# Reading an antibody interface on USP19

An arginine stands where a loop becomes a strand in human ubiquitin carboxyl-terminal hydrolase 19 (USP19), our target. Like any arginine, it offers both a positive tip and a greasy stem.

The target sequence: LAFVKNDSYEKGPDSVVVHVYVKEICRDTSRVLFREQDFTLIFQTRDGNFLRLHPGCGPHTTFRWQVKLRNLIEPEQCTFCFTASRIDICLRKRQSQRWGGLE

The starting antibody Fv, which has no reliably modelled binding position: VH: QVQLVQSGAEVKKPGSSVKVSCKASGYTFESYAISWVRQAPGQGLEWMGGIIPIFGTANYAQKFQGRVTITADKSTSTAYMELSSLRSEDTAVYYCARTYEFGDSEYYFDYWGQGTTVTVSS VL: QSVLTQPPSASGTPGQRVTISCSGSSSNIGSNYVNWYQQLPGTAPKLLIYDNNYRPSGVPDRFSGSKSGTSASLAISGLQSEDEADYYCAAWDDSLSGYVFGGGIKLTVL

Computed backbone of the complex, before any changes:
């Protein structure tokens, strides 16, 4: 279970955006799994600063971060993107309502 | 299983418009961007712009701003590129491509359509 | 006048290692990931390398990418006749707010 720096915000009535600040994600071995009220980020990284904070871990270590959501999402309409500096996750809300928070 | 299927070849006169379609299947259409890339005969690749269907937001390469309109129809999983005021220099193969991009403008095109030949001749 | 500069051609013999270069600036390669596309004659481009050095499933490990400063390289080891194609580097450009391609390089296998 990884401890990751993150933030989130609501983007219009239908979406929540989550940013996860881990660099140099190994795209071939990393993914986000969506369910109706959670998501799980599974990743490997070469980010030396991140790895230094996790003793005994290296580029081959598989990290997990799961978030239990305040409200329901549509799993098949959610997306994610691995960028140079962070991981972006877009959650499609099942109901167009204000959440007021991620969890 | 991701597939992008484009509309057929077009022959157009200068000054007219062309609208090329790109029907997507095998993934959640509205959650990935579709970009349009063209290639003139014997030339390289040129990005024209793209759209993220869930947000309805299109962005355009500076060269095509004002002449290109990129749209998406969620109900049919189809993206469209319309290029107006056609010139002979617009003769090219036009590709749609799925862009794996979200957030900070990072793009790569992991799946491509078969291409649509547009010929502009007098 | 491509924003990214590639030599127009390169060549090699079967089994050889060849390196294909791509030169950009701080607003594109210097700040953003580099991707590589292979285009076989008469076909659509195919993603070959993404995010500087990652290979999509199905791309042989004899293809490798690297980036240093504002330049990028694609290396092909164990060159084969089917590698004869056009190769394009590409990246997002922050100043242009757009995606830019190199001019393409025709690789000939002799």
């Amino acid at each position: 279970l990884a401890f990751v720096k993150n933030d989130s915000y609501e983007k219009g009535p239908d979406s929540v955006v989550v940013h996860v600040y881990v660099k140099e994600i190994c795209r071939d071995t990393s993914r986000v799994l969506f369910r109706e009220q959670d998501f799980t980020l599974i990743f490997q990284t070469r980010d030396g600063n991140f790895l230094r904070l996790h003793p005994g871990c290296g580029p081959h270590t598989t990290f997990r971060w799961q978030v239990k959501l305040r409200n329901l999402i549509e799993p098949e309409q959610c997306t994610f993107c691995f960028t140079a500096s962070r991981i972006d996750i877009c959650l499609r809300k099942r109901q167009s309502q204000r959440w007021g928070g991620l969890e | 299983q991701v597939q992008l299927v484009q509309s057929g070849a077009e022959v157009k006169k200068p000054g007219s418009s062309v609208k090329v379609s790109c029907k997507a299947s095998g993934y959640t259409f509205e959650s990935y961007a579709i970009s349009w890339v063209r290639q003139a005969p014997g030339q390289g690749l040129e990005w024209m712009g793209g759209i993220i269907p869930i947000f309805g937001t299109a962005n355009y390469a500076q060269k095509f701003q004002g002449r290109v309109t990129i749209t998406a129809d969620k109900s049919t999983s189809t993206a469209y590129m319309e290029l107006s005021s056609l010139r002979s220099e617009d003769t090219a193969v036009y590709y749609c491509a799925r862009t794996y991009e979200f957030g900070d403008s990072e793009y790569y095109f992991d799946y491509w359509g078969q291409g649509t030949t547009v010929t502009v001749s007098s | 006048q491509s924003v990214l500069t590639q030599p127009p051609s390169a060549s090699g013999t079967p089994g050889q290692r060849v390196t294909i270069s791509c030169s950009g600036s701080s607003s594109n390669i210097g700040s953003n990931y580099v991707n590589w596309y292979q285009q076989l004659p008469g076909t659509a481009p195919k993603l070959l390398i993404y995010d500087n050095n990652y290979r999509p499933s199905g791309v042989p490990d004899r293809f490798s990418g690297s980036k240093s400063g504002t330049s990028a390289s694609l290396a092909i080891s164990g060159l084969q006749s089917e590698d004869e194609a056009d190769y394009y580097c590409a990246a997002w450009d922050d100043s242009l707010s757009g995606y830019v391609f190199g001019g393409g390089i025709k690789l000939t296998v002799l």

All structures here, and all verdicts on whether binding rises, falls or holds, are computed rather than measured. H: and L: mark the antibody's heavy and light chains, unprefixed residues belong to USP19, and numbering is sequential along each chain. Each candidate is built on and compared with the template, the best design so far.

## The heavy-chain loops

Q: What is the verdict on H:S31V with H:G103D: help, hindrance or neither?

A: A large predicted help, and this becomes the template. A definite pose emerges, with H:Val31 against Arg31 and Phe80, and H:Asp103 grazing Arg64. Valine plausibly suits the arginine stem and aromatic ring, but neither substitution is tested alone.

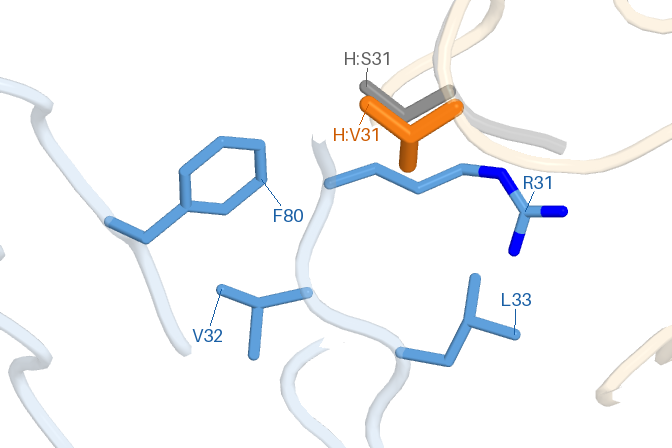
H:S31V near Arg31 and Phe80, with the old binder overlaid on the new pose, the old side chain gray, the new orange and target residues blue. Each close-up shows one of several predicted models, with close polar atoms joined by dashes; the discussion ignores those that don't recur across predictions.

Q: Assume H:I52D, H:I54R, H:R98Y, H:E101Y and H:Y108R are introduced. Is binding predicted to drop?

A: Yes, steeply, and the pose becomes unreliable. In the template, H:Ile52 leans on Arg31, H:Ile54 skims the Asp28 loop, and H:Tyr108 hydrogen-bonds to Arg35. Salt bridges join H:Arg98 to Glu76 and H:Glu101 to Arg31. Disturbing so much complementary chemistry together may explain the fall.

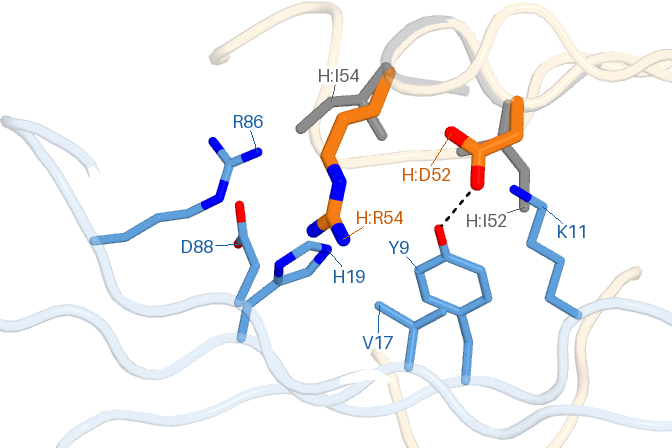
H:I54R and H:I52D, with the old binder overlaid on the new pose, near Tyr9, His19 and Arg86.

Q: Which direction does affinity move with H:T28I and H:D103G?

A: Probably downward, by prediction. H:Ile28 brushes Cys78 and Phe80 where threonine had no lasting contact, and H:Phe55 settles against Arg31. Glycine gives up the light touch on Arg64 and may loosen its loop.

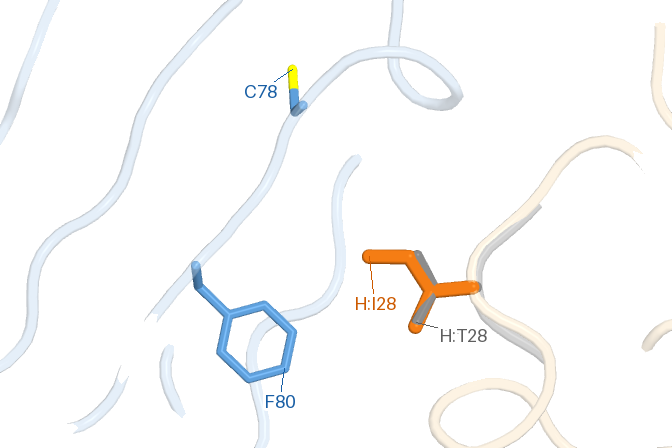
H:T28I beside Cys78 and Phe80.

## Across both chains

Q: With H:T28Y, H:V31N, H:F102Y, L:Y54E and L:S57R, is the binder stronger or weaker?

A: Stronger in the model, and all five carry forward. H:Tyr28 gains contact with Glu76, Gln77 and Thr79. L:Arg57 trades serine's backbone hydrogen bond to Glu36 for packing there and a salt bridge to Glu74, despite positive Arg94 nearby. These additions may drive the gain, though none is isolated.

H:Asn31 touches more lightly than valine. H:Tyr102 leaves Ile42 but keeps Thr40 and Arg64, while L:Glu54, like the tyrosine before it, has no steady partner.

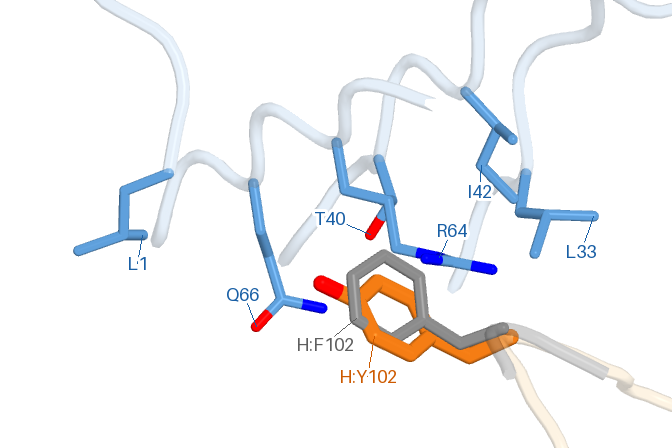
H:F102Y among Thr40, Ile42, Arg64 and Gln66.

Q: Is H:Y102E with L:D51Y a gain or a loss?

A: Seemingly a loss of predicted binding. H:Glu102 hydrogen-bonds to Gln66 but stops packing against Arg64. L:Tyr51 still meets Arg35, without aspartate's salt bridge, and H:Glu106 and H:Tyr108 lose their bonds to that arginine. New contacts elsewhere apparently cannot compensate.

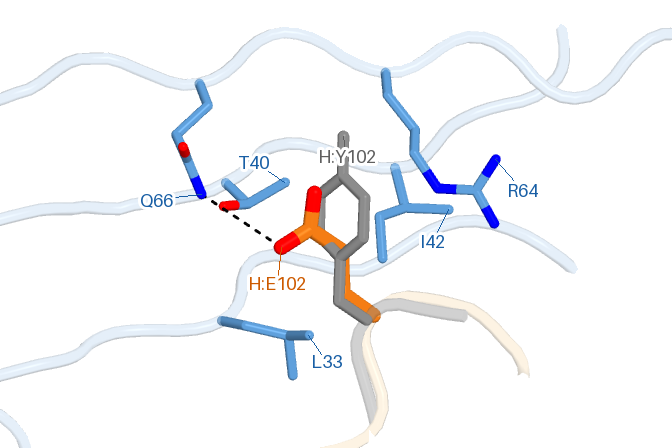
H:Y102E with Thr40, Arg64 and Gln66.

Q: Does H:E30S help, hinder or do neither?

A: It is predicted to hinder greatly, leaving no dependable pose. H:Glu30 has no steady hold on the target in this template, so the contacts do not explain the result.

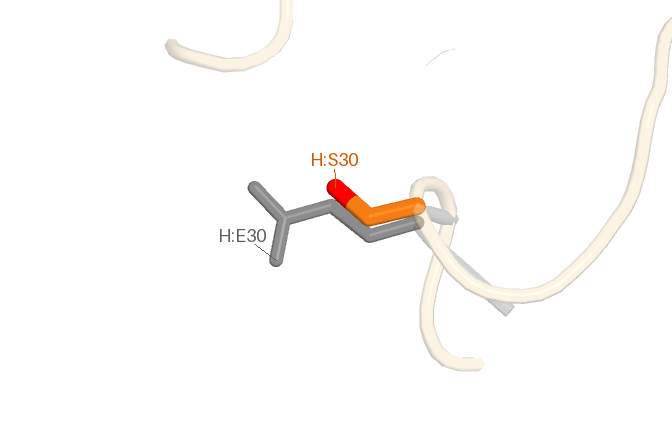
H:E30S, with the old binder overlaid on the new pose.

## Around Arg31 and Arg64

Q: Suppose H:I52D and L:D94S go in. Is binding predicted to drop?

A: Yes, probably. H:Asp52 forms a salt bridge with Arg31 in place of isoleucine's packing, while the light-chain position stays out of contact. Nonpolar contact may suit Arg31 better here, although the paired substitution leaves that uncertain.

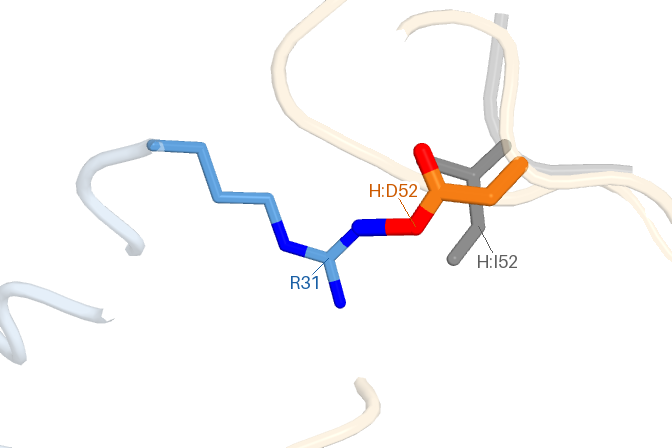
H:I52D beside Arg31.

Q: Where does affinity go with H:Y102W and H:D103G?

A: Downward, as computed. H:Trp102 adds Ile42 to its packing but loses the backbone hydrogen bond to Arg64, which H:Gly103 no longer reaches. H:Glu101 swaps its backbone bond to Arg31 for a salt bridge. A bulkier ring or a more flexible neighbour may be shifting the loop.

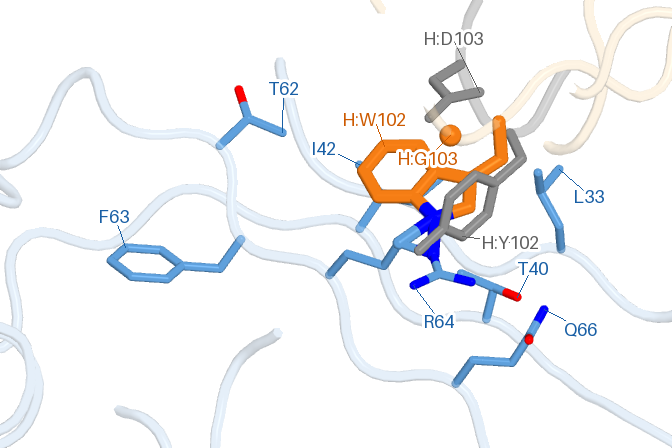
H:Y102W and H:D103G near Thr40, Ile42 and Arg64.

Q: Would H:G50R, H:I54T and H:F55W make a stronger or weaker binder?

A: Stronger, by prediction, and this is the new template. H:Trp55 hydrogen-bonds to the Thr29 backbone, which phenylalanine's ring cannot do, and reaches Ile42. H:Thr54 rests more lightly on Arg31 than isoleucine did, and H:Tyr102 picks up Gln66. H:Arg50, like glycine, makes no lasting contact. The credit belongs to the group.

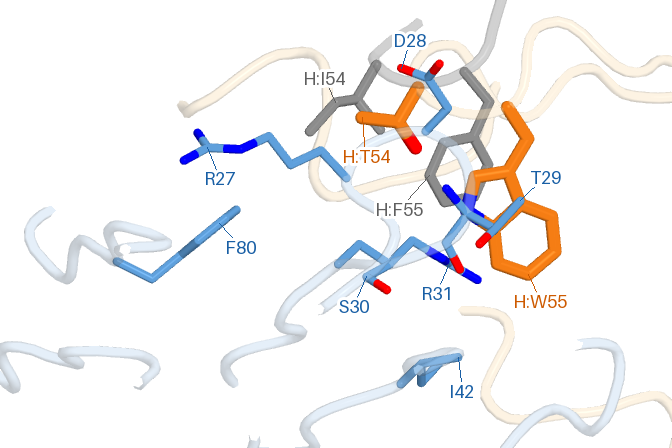
H:F55W and H:I54T beside Asp28, Thr29, Ser30, Arg31 and Ile42.

## The rim and the Asp28 loop

Q: Is H:E30Q with H:Y111A a gain or a loss?

A: Seemingly a wash in the model. H:Gln30 grazes Arg31 just as glutamate now does. H:Ala111 gives up a faint touch on Glu76, and H:Tyr27 also slips off that residue, at little apparent cost.

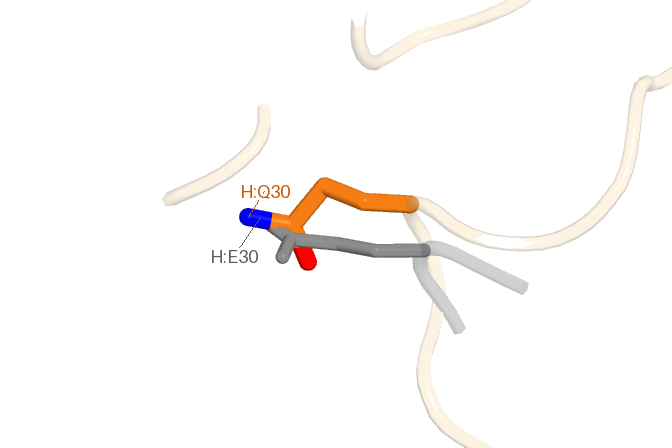
A close view of H:E30Q.

Q: Are H:T57E and H:D104S a help or a hindrance?

A: Neither, really, for predicted binding. Both positions lack steady target contacts before and after, which may explain their tolerance.

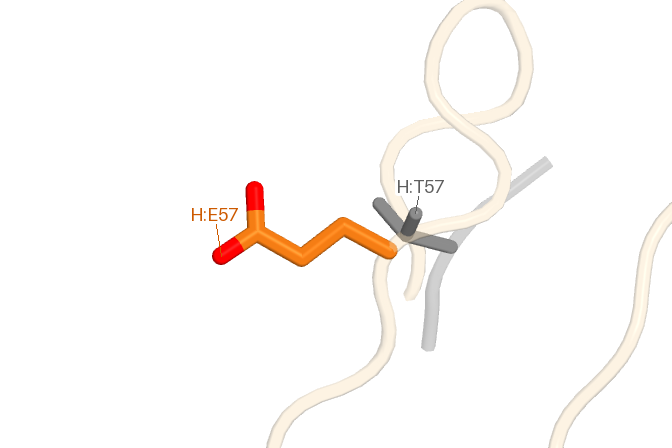
A close view of H:T57E.

Q: Assume H:R50G and H:T54Y are made. Is binding expected to drop?

A: Yes, sharply. H:Tyr54 spreads over Ser30, Arg31, Phe80 and Phe82, where threonine only skimmed the surface, and H:Tyr102 shifts from Gln66 to Leu33. Neither H:Arg50 nor H:Gly50 holds the target. The larger ring may displace the binder, or the arginine may support its loops; the contacts cannot decide.

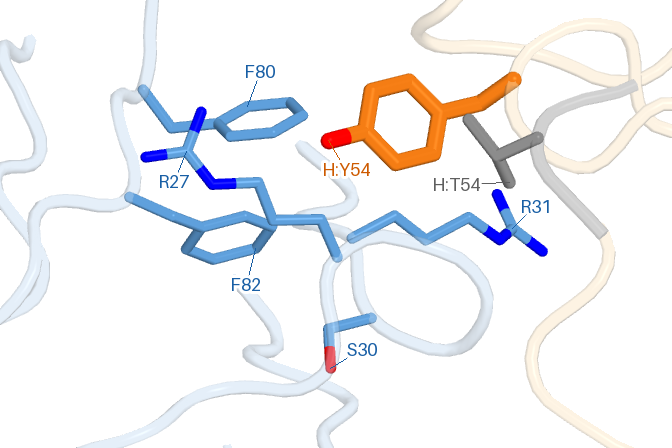
H:T54Y among Ser30, Arg31, Phe80 and Phe82.

Q: Which way does affinity move with H:W55Q?

A: Nowhere much; the prediction stays put. H:Gln55 merely brushes Asp28, surrendering tryptophan's contacts, and H:Ile52 leaves Arg31. A new hydrogen bond from H:Thr54 to the Asp28 backbone may compensate. Tryptophan therefore looks dispensable.

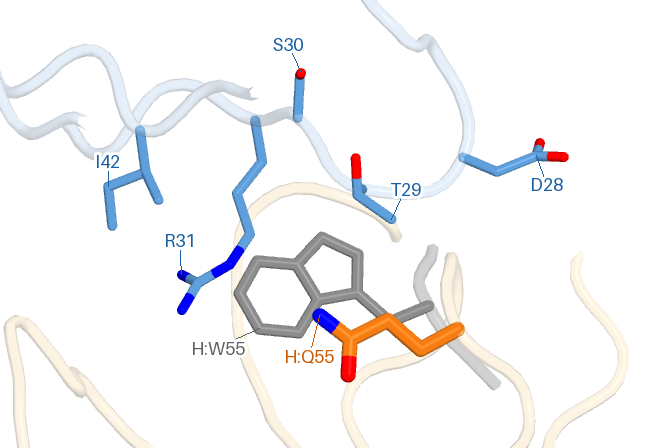
H:W55Q near Asp28, Thr29, Arg31 and Ile42.

Q: With H:E30Y and H:D104S, is the binder stronger or weaker?

A: Neither; modelled binding is comparable. H:Tyr30 loses a marginal contact with Arg31, and H:Ser104 remains as unengaged as aspartate. Along with H:E30Q, this suggests the present template does not need H:Glu30's charge.

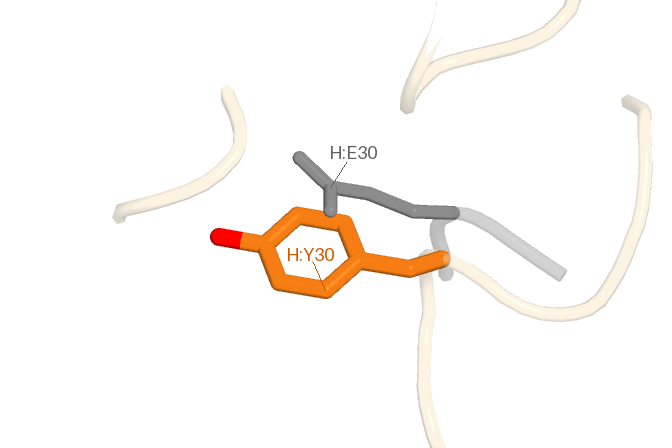
A close view of H:E30Y.

## The whole interface

The best design is the candidate that adds H:G50R, H:I54T and H:F55W. Relative to the start, it also carries H:T28Y, H:S31N, H:F102Y, H:G103D, L:Y54E and L:S57R. It is predicted to bind far better than the start, with moderate confidence in the interface.

Its sequence: VH: QVQLVQSGAEVKKPGSSVKVSCKASGYYFENYAISWVRQAPGQGLEWMGRIIPTWGTANYAQKFQGRVTITADKSTSTAYMELSSLRSEDTAVYYCARTYEYDDSEYYFDYWGQGTTVTVSS VL: QSVLTQPPSASGTPGQRVTISCSGSSSNIGSNYVNWYQQLPGTAPKLLIYDNNERPRGVPDRFSGSKSGTSASLAISGLQSEDEADYYCAAWDDSLSGYVFGGGIKLTVL

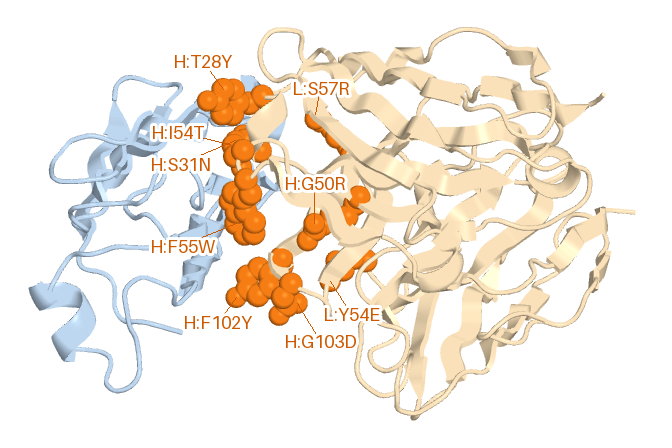
The final complex, with USP19 pale blue, the binder pale orange and side chains that differ from the start as orange spheres.

What does USP19 want? The predictions favor complementary charges: H:Glu106 and L:Asp51 at Arg35, H:Arg98 at Glu76, and L:Arg57 at Glu74. Around Arg31, they favor nonpolar packing from H:Ile52 alongside backbone hydrogen bonds from H:Asn31 and H:Glu101. Tyrosines cover the strands, with H:Tyr100 on Leu33 and Arg35, H:Tyr108 bonding to Arg35, and H:Tyr102 across Thr40, Arg64 and Gln66. Small H:Thr54, kept together with H:Arg50, works beside either H:Trp55 or H:Gln55.

The predictions argue against H:E30S and against stripping Arg35 of its acidic partners. They also disfavor H:Asp52, H:Tyr54, H:Glu102, H:Trp102 and H:Gly103, though each of these is judged only alongside other substitutions.